Interviewer: A tryptophan at the end of a strand marks one edge of this site, on a DUF695 domain-containing protein from Rhodobacterales.

The target sequence is: MDHRIIEICYDLDAIPGRSPDNPCDPRVERFRDIAMARIDQVLSGDDLGYGVDAVIEFDRLRLRFVVQDFDAAEIRLDSELDGTAWNFPVEVLRYWDVKAAA

The starting design, a 94-residue minibinder, is: GSFSEFRIDFPKDGGLLTPEKYYKLIKKIKNDPSLSKEEKEKLLKELMFFVRLYINARRNYEKLSKEEKKEKKSFKDALEYAKKKLEEFLKILQ

The two are predicted to dock like this:
Amino acid sequence: MDHRIIEICYDLDAIPGRSPDNPCDPRVERFRDIAMARIDQVLSGDDLGYGVDAVIEFDRLRLRFVVQDFDAAEIRLDSELDGTAWNFPVEVLRYWDVKAAA
Amino acid sequence: GSFSEFRIDFPKDGGLLTPEKYYKLIKKIKNDPSLSKEEKEKLLKELMFFVRLYINARRNYEKLSKEEKKEKKSFKDALEYAKKKLEEFLKILQ
Repeated sequence: MDHRIIEICYDLDAIPGRSPDNPCDPRVERFRDIAMARIDQVLSGDDLGYGVDAVIEFDRLRLRFVVQDFDAAEIRLDSELDGTAWNFPVEVLRYWDVKAAA
Repeated sequence: GSFSEFRIDFPKDGGLLTPEKYYKLIKKIKNDPSLSKEEKEKLLKELMFFVRLYINARRNYEKLSKEEKKEKKSFKDALEYAKKKLEEFLKILQ
């Protein structure tokens, strides 16, 4: 079974108010949790997909979502996050995975 | 929106570059003790640029029908160029 994945990547150093010396900074966790909940709700509500997980690796926060259509989901996410703190990803990856569903 | 400026659209078949290989290259650059912070930032931007160049050229070529591939040689040339540039860049990272 092939799942379409959109992965939104943020640079931890660019998160507002983050302490660069603390990888477990509560602001990173709050940034992660709010983004995952907001995006999951938007995708699920429009039947475009759902959130899978969030991974912190090196200096990056990677938010992963299963989506029904790459273009439709990306357009909806770009619109939803416009004007917010989450509208500055360093990368948006689109790829396929057979084990993305949780 | 801004998402398209940062998009990397990996093909389903994997091909020359997969998300896993891309992340391995990022780790190699970030973990290189011989590179300054500024050099790492430059190399990461160049990596993203060449990866996007290859992936976009591959997608544009693979969209073509069999007949279009014969008629639109420039798409194959663009893909070959993008491959060459990515390979040259990856040699620099060694």

What do we know about how they bind?

Designer: Nothing here is measured: the structures are predicted, and every outcome is inferred from them. Each mutant is made from, and compared with, the current lead, meaning the best design so far.

Interviewer: What happens with Lys12Gln and Pro19Tyr in the binder?

Designer: Lys12, in a loop, forms a salt bridge with target Asp2 and rests on target Trp96, while Pro19, in the first helix, touches target Tyr95. Together the replacements are expected to enhance affinity, and this mutant becomes the current lead. Gln12 keeps both partners, now hydrogen-bonding to the aspartate. Tyr19 hydrogen-bonds to the target's Glu7, Arg62 and Tyr95 and lies against its Leu93. That network is the likelier source of the gain, though this mutant alone cannot separate the two replacements.

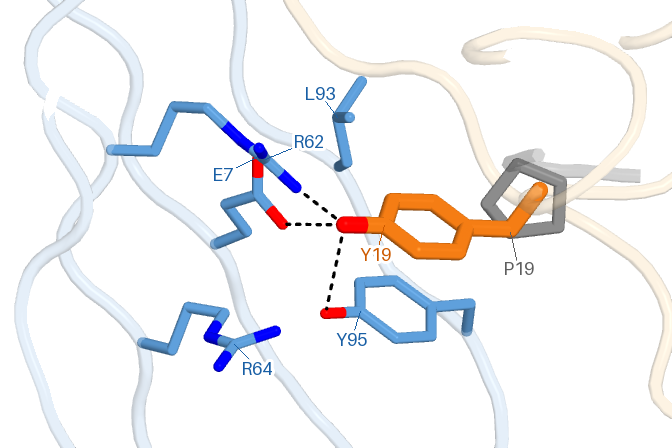
Pro19Tyr, with the old side chain gray, the new one orange, and target residues including Glu7, Arg62 and Tyr95 blue. Here and below, any dashes link polar atoms that lie close in one sampled model; the text goes by what most predictions agree on, which may be fewer bonds.

Interviewer: What about Ile8Asn?

Designer: Ile8 sits in the binder's strand, pairing its backbone with target Val92 and Arg94 while its side chain meets target Leu93. Asparagine is expected to reduce affinity sharply, so it is dropped. No reliable binding arrangement emerges. Probably the pairing benefits from a hydrophobic, beta-branched residue, a type that favors strands.

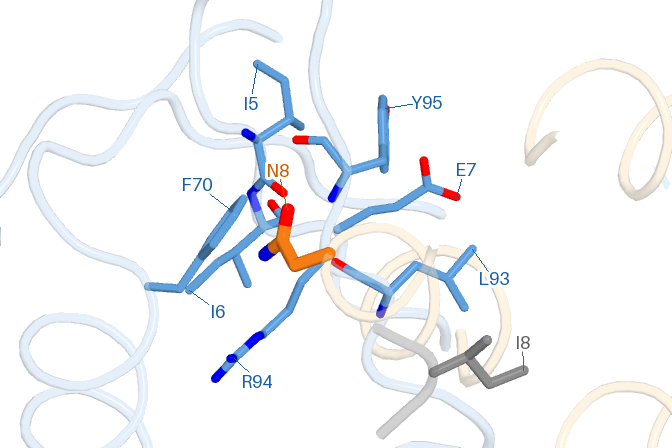
Ile8Asn laid onto the earlier design's pose, with target Phe70, Leu93 and Arg94.

Interviewer: And Ile8Tyr?

Designer: This puts a large ring where isoleucine meets target Leu93. It too is expected to reduce affinity greatly, and the binder's placement becomes uncertain. Since neither a small polar residue nor an aromatic serves, isoleucine's shape seems to matter.

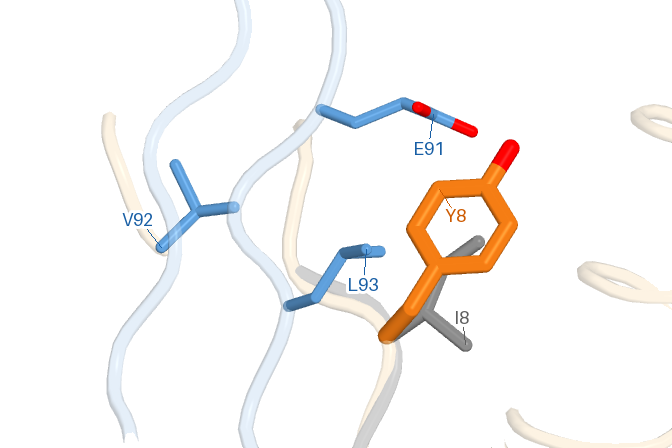
Ile8Tyr with target Glu91, Val92 and Leu93.

Interviewer: How does Arg7His with Lys27Phe fare?

Designer: Arg7, on the strand, forms a salt bridge with target Glu74 and lies along target Arg94 despite their like charges. Lys27, in the first helix, leans on target Phe58. The pair is expected to reduce affinity substantially, and neither is kept. His7 hydrogen-bonds to the glutamate and touches target Val92 and Arg94, and Phe27 still meets target Phe58. Losing positive charges near acidic residues may hurt, but the blame cannot be divided.

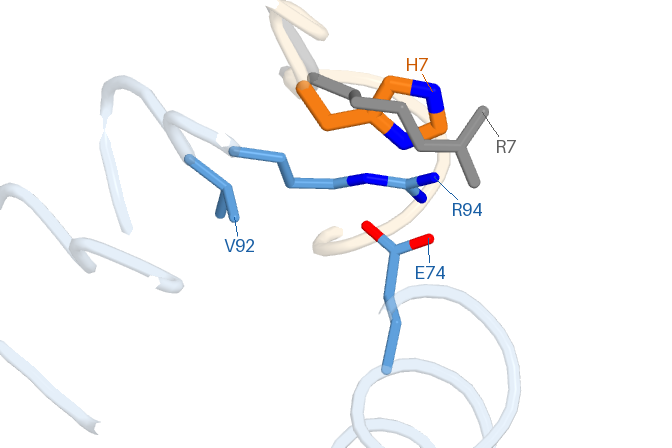
Arg7His with target Glu74, Val92 and Arg94.

Interviewer: What do Gln12Lys and Met48Lys do?

Designer: Gln12 contacts target Asp2 and Trp96, and Met48, in the second helix, touches target Glu91. Affinity is expected to stay about the same, so the current lead stands. Lys12 regains its salt bridge, and Lys48 hydrogen-bonds to the backbone of target Val90. Unless the effects cancel, both positions have some latitude, which would point to binder Tyr19 for the earlier gain.

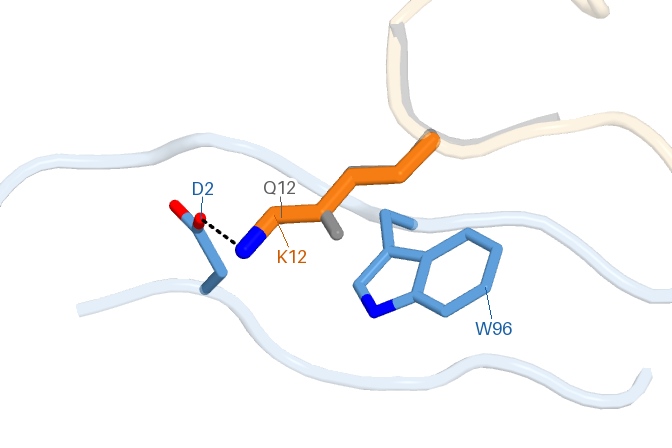
Gln12Lys with target Asp2 and Trp96.

Interviewer: And Lys27Tyr by itself?

Designer: The lysine's partner here is target Phe58. Tyrosine is expected to leave affinity essentially unchanged and is not adopted. It keeps that contact and hydrogen-bonds to target Glu57, so a positive charge appears dispensable at this position.

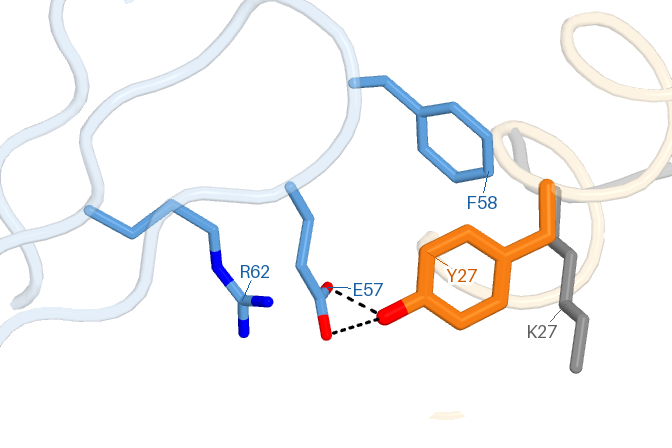
Lys27Tyr with target Glu57, Phe58 and Arg62.

Interviewer: What about Lys27Leu?

Designer: The same lysine against target Phe58 gives way to a shorter, branched side chain, which is expected to reduce affinity markedly. Leu27 makes no lasting target contact, and binder Tyr19 loses its packing against target Glu7. Lysine and tyrosine both offer reach and a polar tip, which may be what this spot needs. Lysine stays.

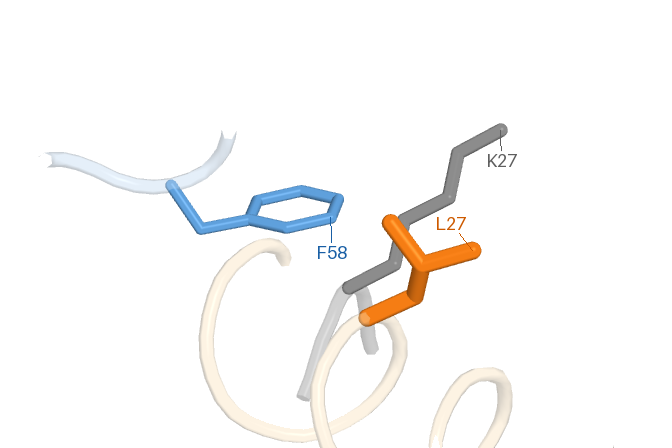
Lys27Leu with target Phe58.

Interviewer: How does Tyr23Arg turn out?

Designer: Tyr23, in the first helix, hydrogen-bonds to the target's Glu7, Arg60 and Arg62 and touches its Leu93. Arginine is expected to enhance affinity, giving a new lead. It forms a salt bridge with target Glu57 while lying against target Arg62. Presumably that charge pair outweighs both the lost hydrogen bonds and the nearby like charge.

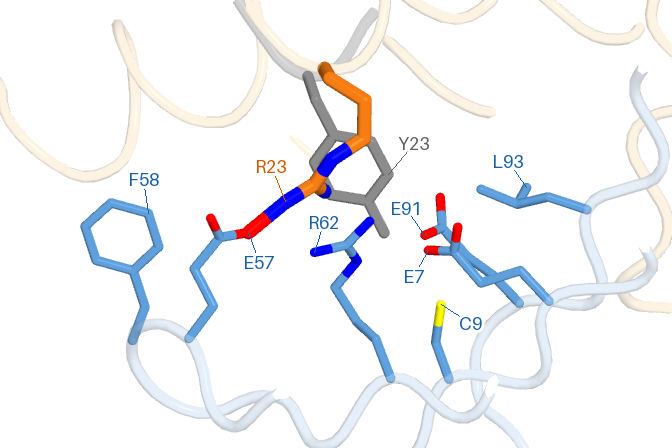
Tyr23Arg with target Glu7, Glu57, Arg62 and Leu93.

Interviewer: What comes of Ile26Val?

Designer: Ile26, on the same helix, only grazes target Glu91. Trimming it is expected to enhance affinity, and valine is carried forward. Val26 merely brushes target Arg60 and Glu91, so the contacts do not explain the gain.

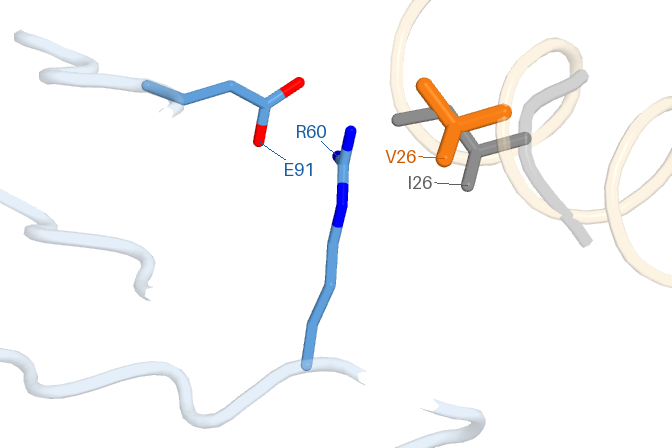
Ile26Val with target Arg60 and Glu91.

Interviewer: And Ser2His with Val51Ala?

Designer: Ser2, in the opening loop, has only a glancing contact with target Asp78, and Val51, in the second helix, has no consistent partner on the target. This mutant is expected to enhance affinity and becomes the current lead. His2 makes a backbone hydrogen bond to that aspartate and rests on target Phe88, although binder Phe3 loses its own backbone bond to the aspartate. Ala51 stays off the interface. The new ring contact may help, but an indirect effect of the alanine is possible too.

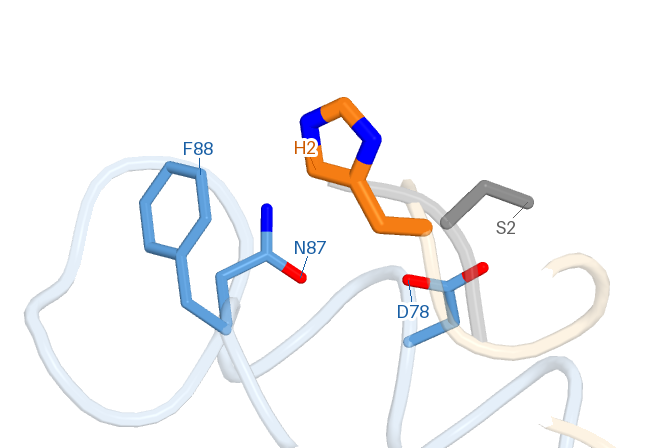
Ser2His with target Asp78, Asn87 and Phe88.

Interviewer: What if His2Ser is combined with Gln12Lys?

Designer: His2 touches target Asp78 and Phe88, and Gln12 touches target Asp2 and Trp96. Restoring both starting residues is expected to make little difference to affinity, so the current lead is retained. Ser2 keeps the backbone bond and adds a hydrogen bond to the backbone of target Asn87, while Lys12 recovers its salt bridge. These look like comparable alternatives, which cautions against crediting histidine alone for the previous gain.

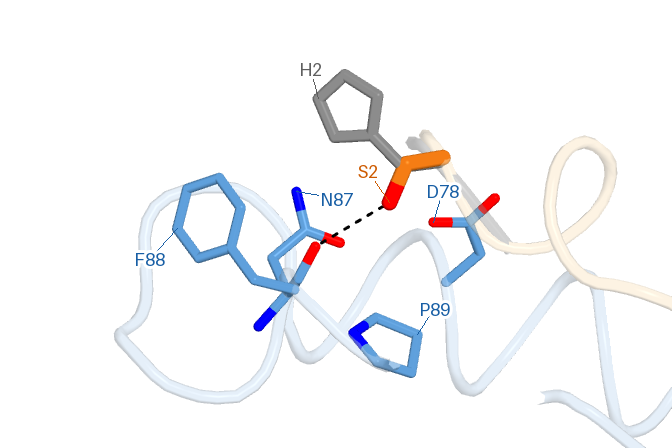
His2Ser with target Asp78, Asn87, Phe88 and Pro89.

Interviewer: What does Phe3Glu do?

Designer: Phe3 reaches from the opening loop into a pocket lined by the target's Ile8, Glu74, Leu77, Asp78, Leu81, Pro89 and Val92. Glutamate is expected to reduce affinity severely and is rejected. The prediction no longer settles on a complex. A largely hydrophobic pocket bordered by acids is probably a poor home for a small polar group, especially a negative one.

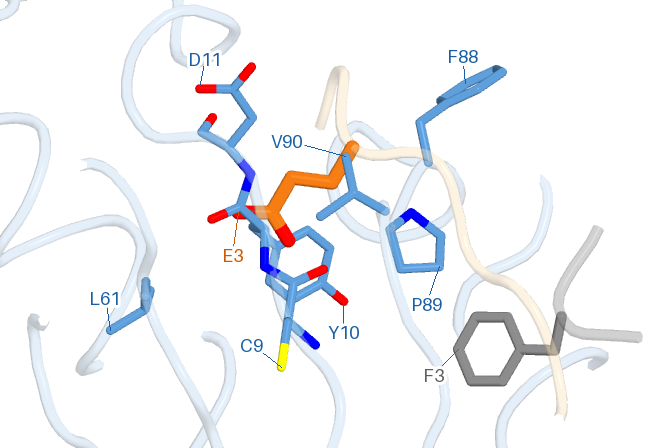
Phe3Glu laid onto the earlier design's pose, with target Phe88, Pro89 and Val90.

Interviewer: How about Tyr19Leu?

Designer: Tyr19 hydrogen-bonds to target Glu7, Arg62 and Tyr95 and covers target Leu93. Leucine is expected to reduce affinity by a wide margin, so tyrosine remains. Leu19 touches only target Tyr95, binder Phe10 and Tyr22 each lose some packing, and binder Arg23 switches its salt bridge from target Glu57 to Glu7. The tyrosine's ring and hydroxyl apparently organize this patch in a way neither leucine nor proline can.

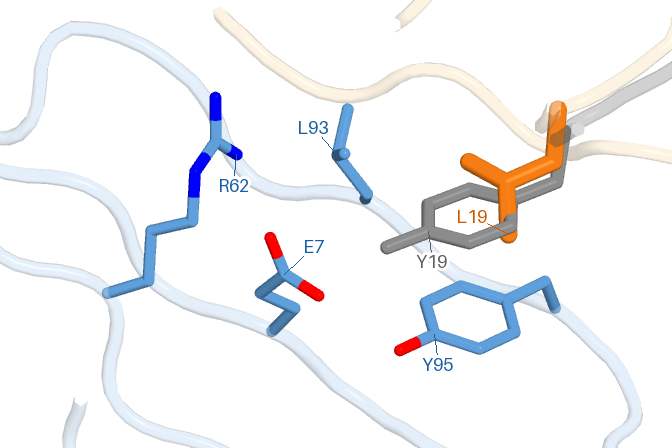
Tyr19Leu with target Glu7, Arg62, Leu93 and Tyr95.

Interviewer: And Phe3Glu together with Lys37Arg?

Designer: Phe3 fills its pocket, and Lys37, in the second helix, forms a salt bridge with target Asp13. The combination is expected to reduce affinity steeply and is discarded. There is no dependable placement to inspect. Phe3Glu does this unaided, so we learn little about the arginine.

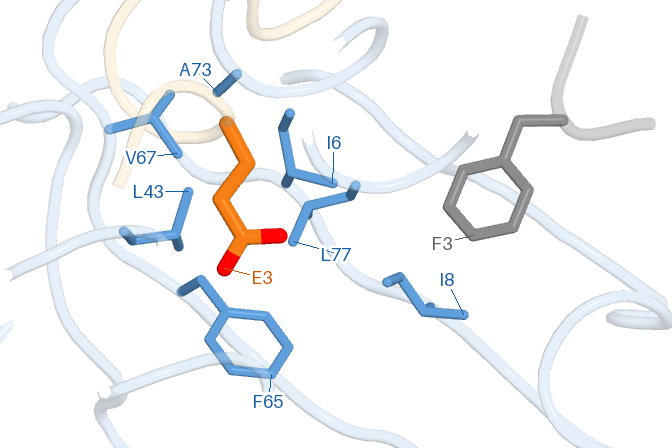
Phe3Glu laid onto the earlier design's pose, with target Ile6, Ile8 and Leu77.

Interviewer: What happens with Phe6Ile and Asp9Glu?

Designer: Phe6, just before the strand, lies across target Pro89, Val90 and Glu91 and pairs its backbone with target Val92. Asp9, on the strand, forms a salt bridge with target Arg94. These replacements are expected to reduce affinity greatly, and both are left behind. The binding mode becomes unclear. Each preserves its chemical class, so shape or length may matter at one position or both.

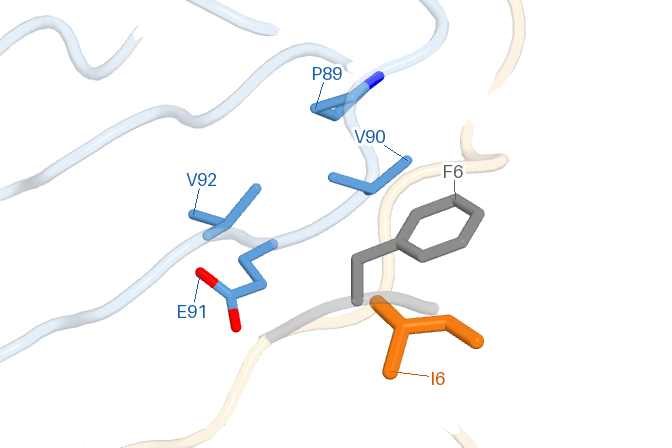
Phe6Ile laid onto the earlier design's pose, with target Pro89, Val90, Glu91 and Val92.

Interviewer: What about Tyr19Ile with Arg23Phe?

Designer: Tyr19 holds its network with target Glu7, Arg62 and Tyr95, and Arg23 pairs with target Glu57. Making both nonpolar is expected to reduce affinity strongly, leaving the current lead in place. Ile19 reaches only target Tyr95, Phe23 settles on target Leu93 and Tyr95, and binder Lys27 also loses a salt bridge it has with target Glu57. Hydrophobic contact seems unable to replace the polar bonds on this charged surface.

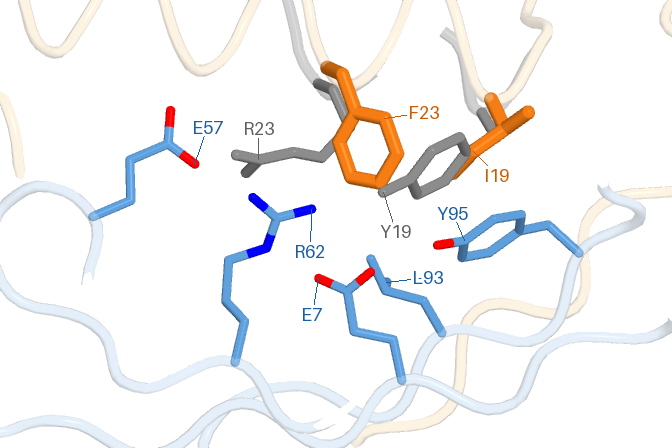
Tyr19Ile and Arg23Phe with target Glu7, Glu57, Arg62, Leu93 and Tyr95.

Interviewer: How do Phe3Asn and Phe10Ile fare?

Designer: Phe3 occupies the pocket, while Phe10, just past the strand, rests on target Leu93 and Tyr95 and pairs its backbone with target Arg94. The mutant is expected to reduce affinity drastically and is set aside. No trustworthy complex is predicted. Losing the pocket's ring could suffice, as Phe3Glu suggests, so the isoleucine's share is unknown.

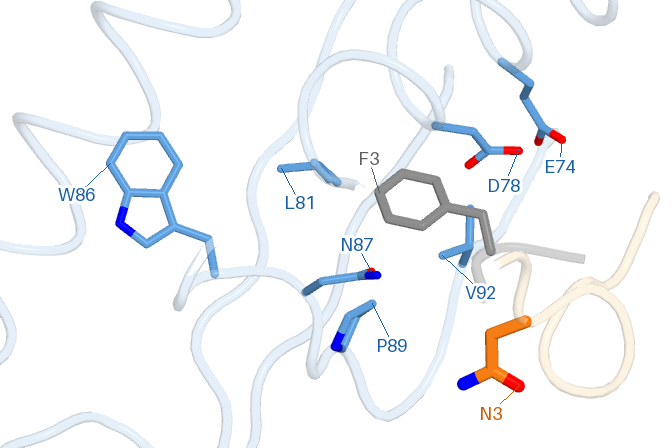
Phe3Asn with target Glu74, Asp78, Leu81, Pro89 and Val92.

Interviewer: And Arg7Met with Lys37Gly?

Designer: Arg7 and Lys37 form salt bridges with target Glu74 and Asp13, respectively. Replacing them is expected to reduce affinity heavily, so both stay. Met7 lies against target Glu74, Val92 and Arg94, and the binder's opening loop gains some contacts, but Gly37 has no stable partner and binder Tyr19 loses its hydrogen bond to target Tyr95. The missing charge pairs are a plausible cause, and glycine may also loosen the helix.

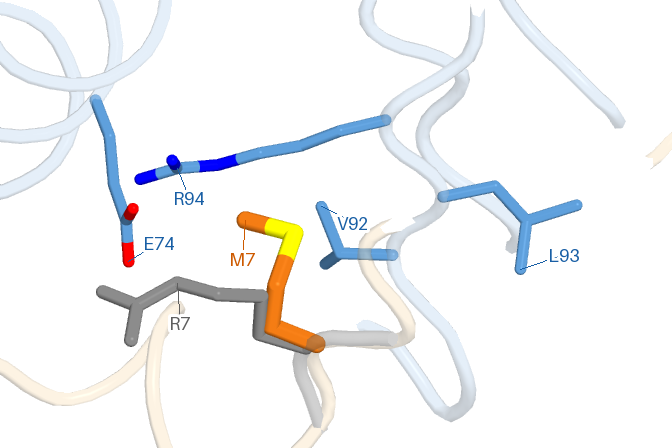
Arg7Met with target Glu74, Val92, Leu93 and Arg94.

Interviewer: Which design comes out best overall?

Designer: The one carrying Ser2His, Lys12Gln, Pro19Tyr, Tyr23Arg, Ile26Val and Val51Ala, a set expected to enhance affinity greatly over the start.

Its sequence is: GHFSEFRIDFPQDGGLLTYEKYRKLVKKIKNDPSLSKEEKEKLLKELMFFARLYINARRNYEKLSKEEKKEKKSFKDALEYAKKKLEEFLKILQ

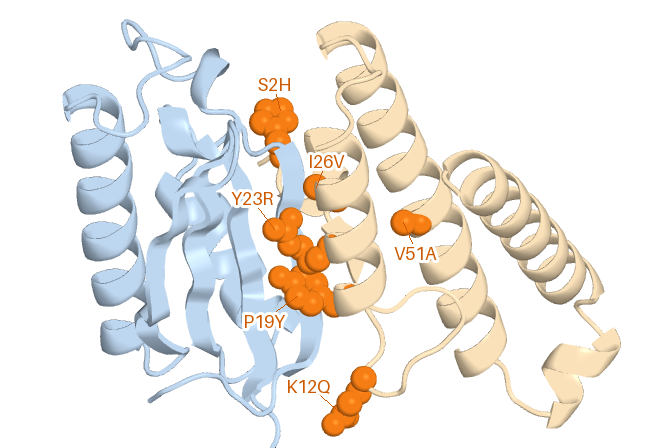
The whole final complex, with the target pale blue, the binder pale orange, and side chains that differ from the start as orange spheres.

Interviewer: So what does this target want from a binder?

Designer: The predictions favor a binder strand paired with target Val92 and Arg94, centered on isoleucine at position 8, and a phenylalanine at position 3 to fill the hydrophobic pocket. On the binder's first helix, they favor tyrosine at 19 for its hydrogen bonds, arginine at 23 facing target Glu57, valine at 26, and a long, polar-tipped residue at 27 beside target Phe58.

They also support keeping the binder's Phe6 and Phe10 rings and the salt bridges of its Arg7, Asp9 and Lys37, though that evidence comes only from paired replacements. Binder positions 2, 12 and 48 look more tolerant. What they disfavor is a polar residue in the pocket, asparagine or tyrosine at 8, and purely hydrophobic side chains where the helix meets the target's charged residues.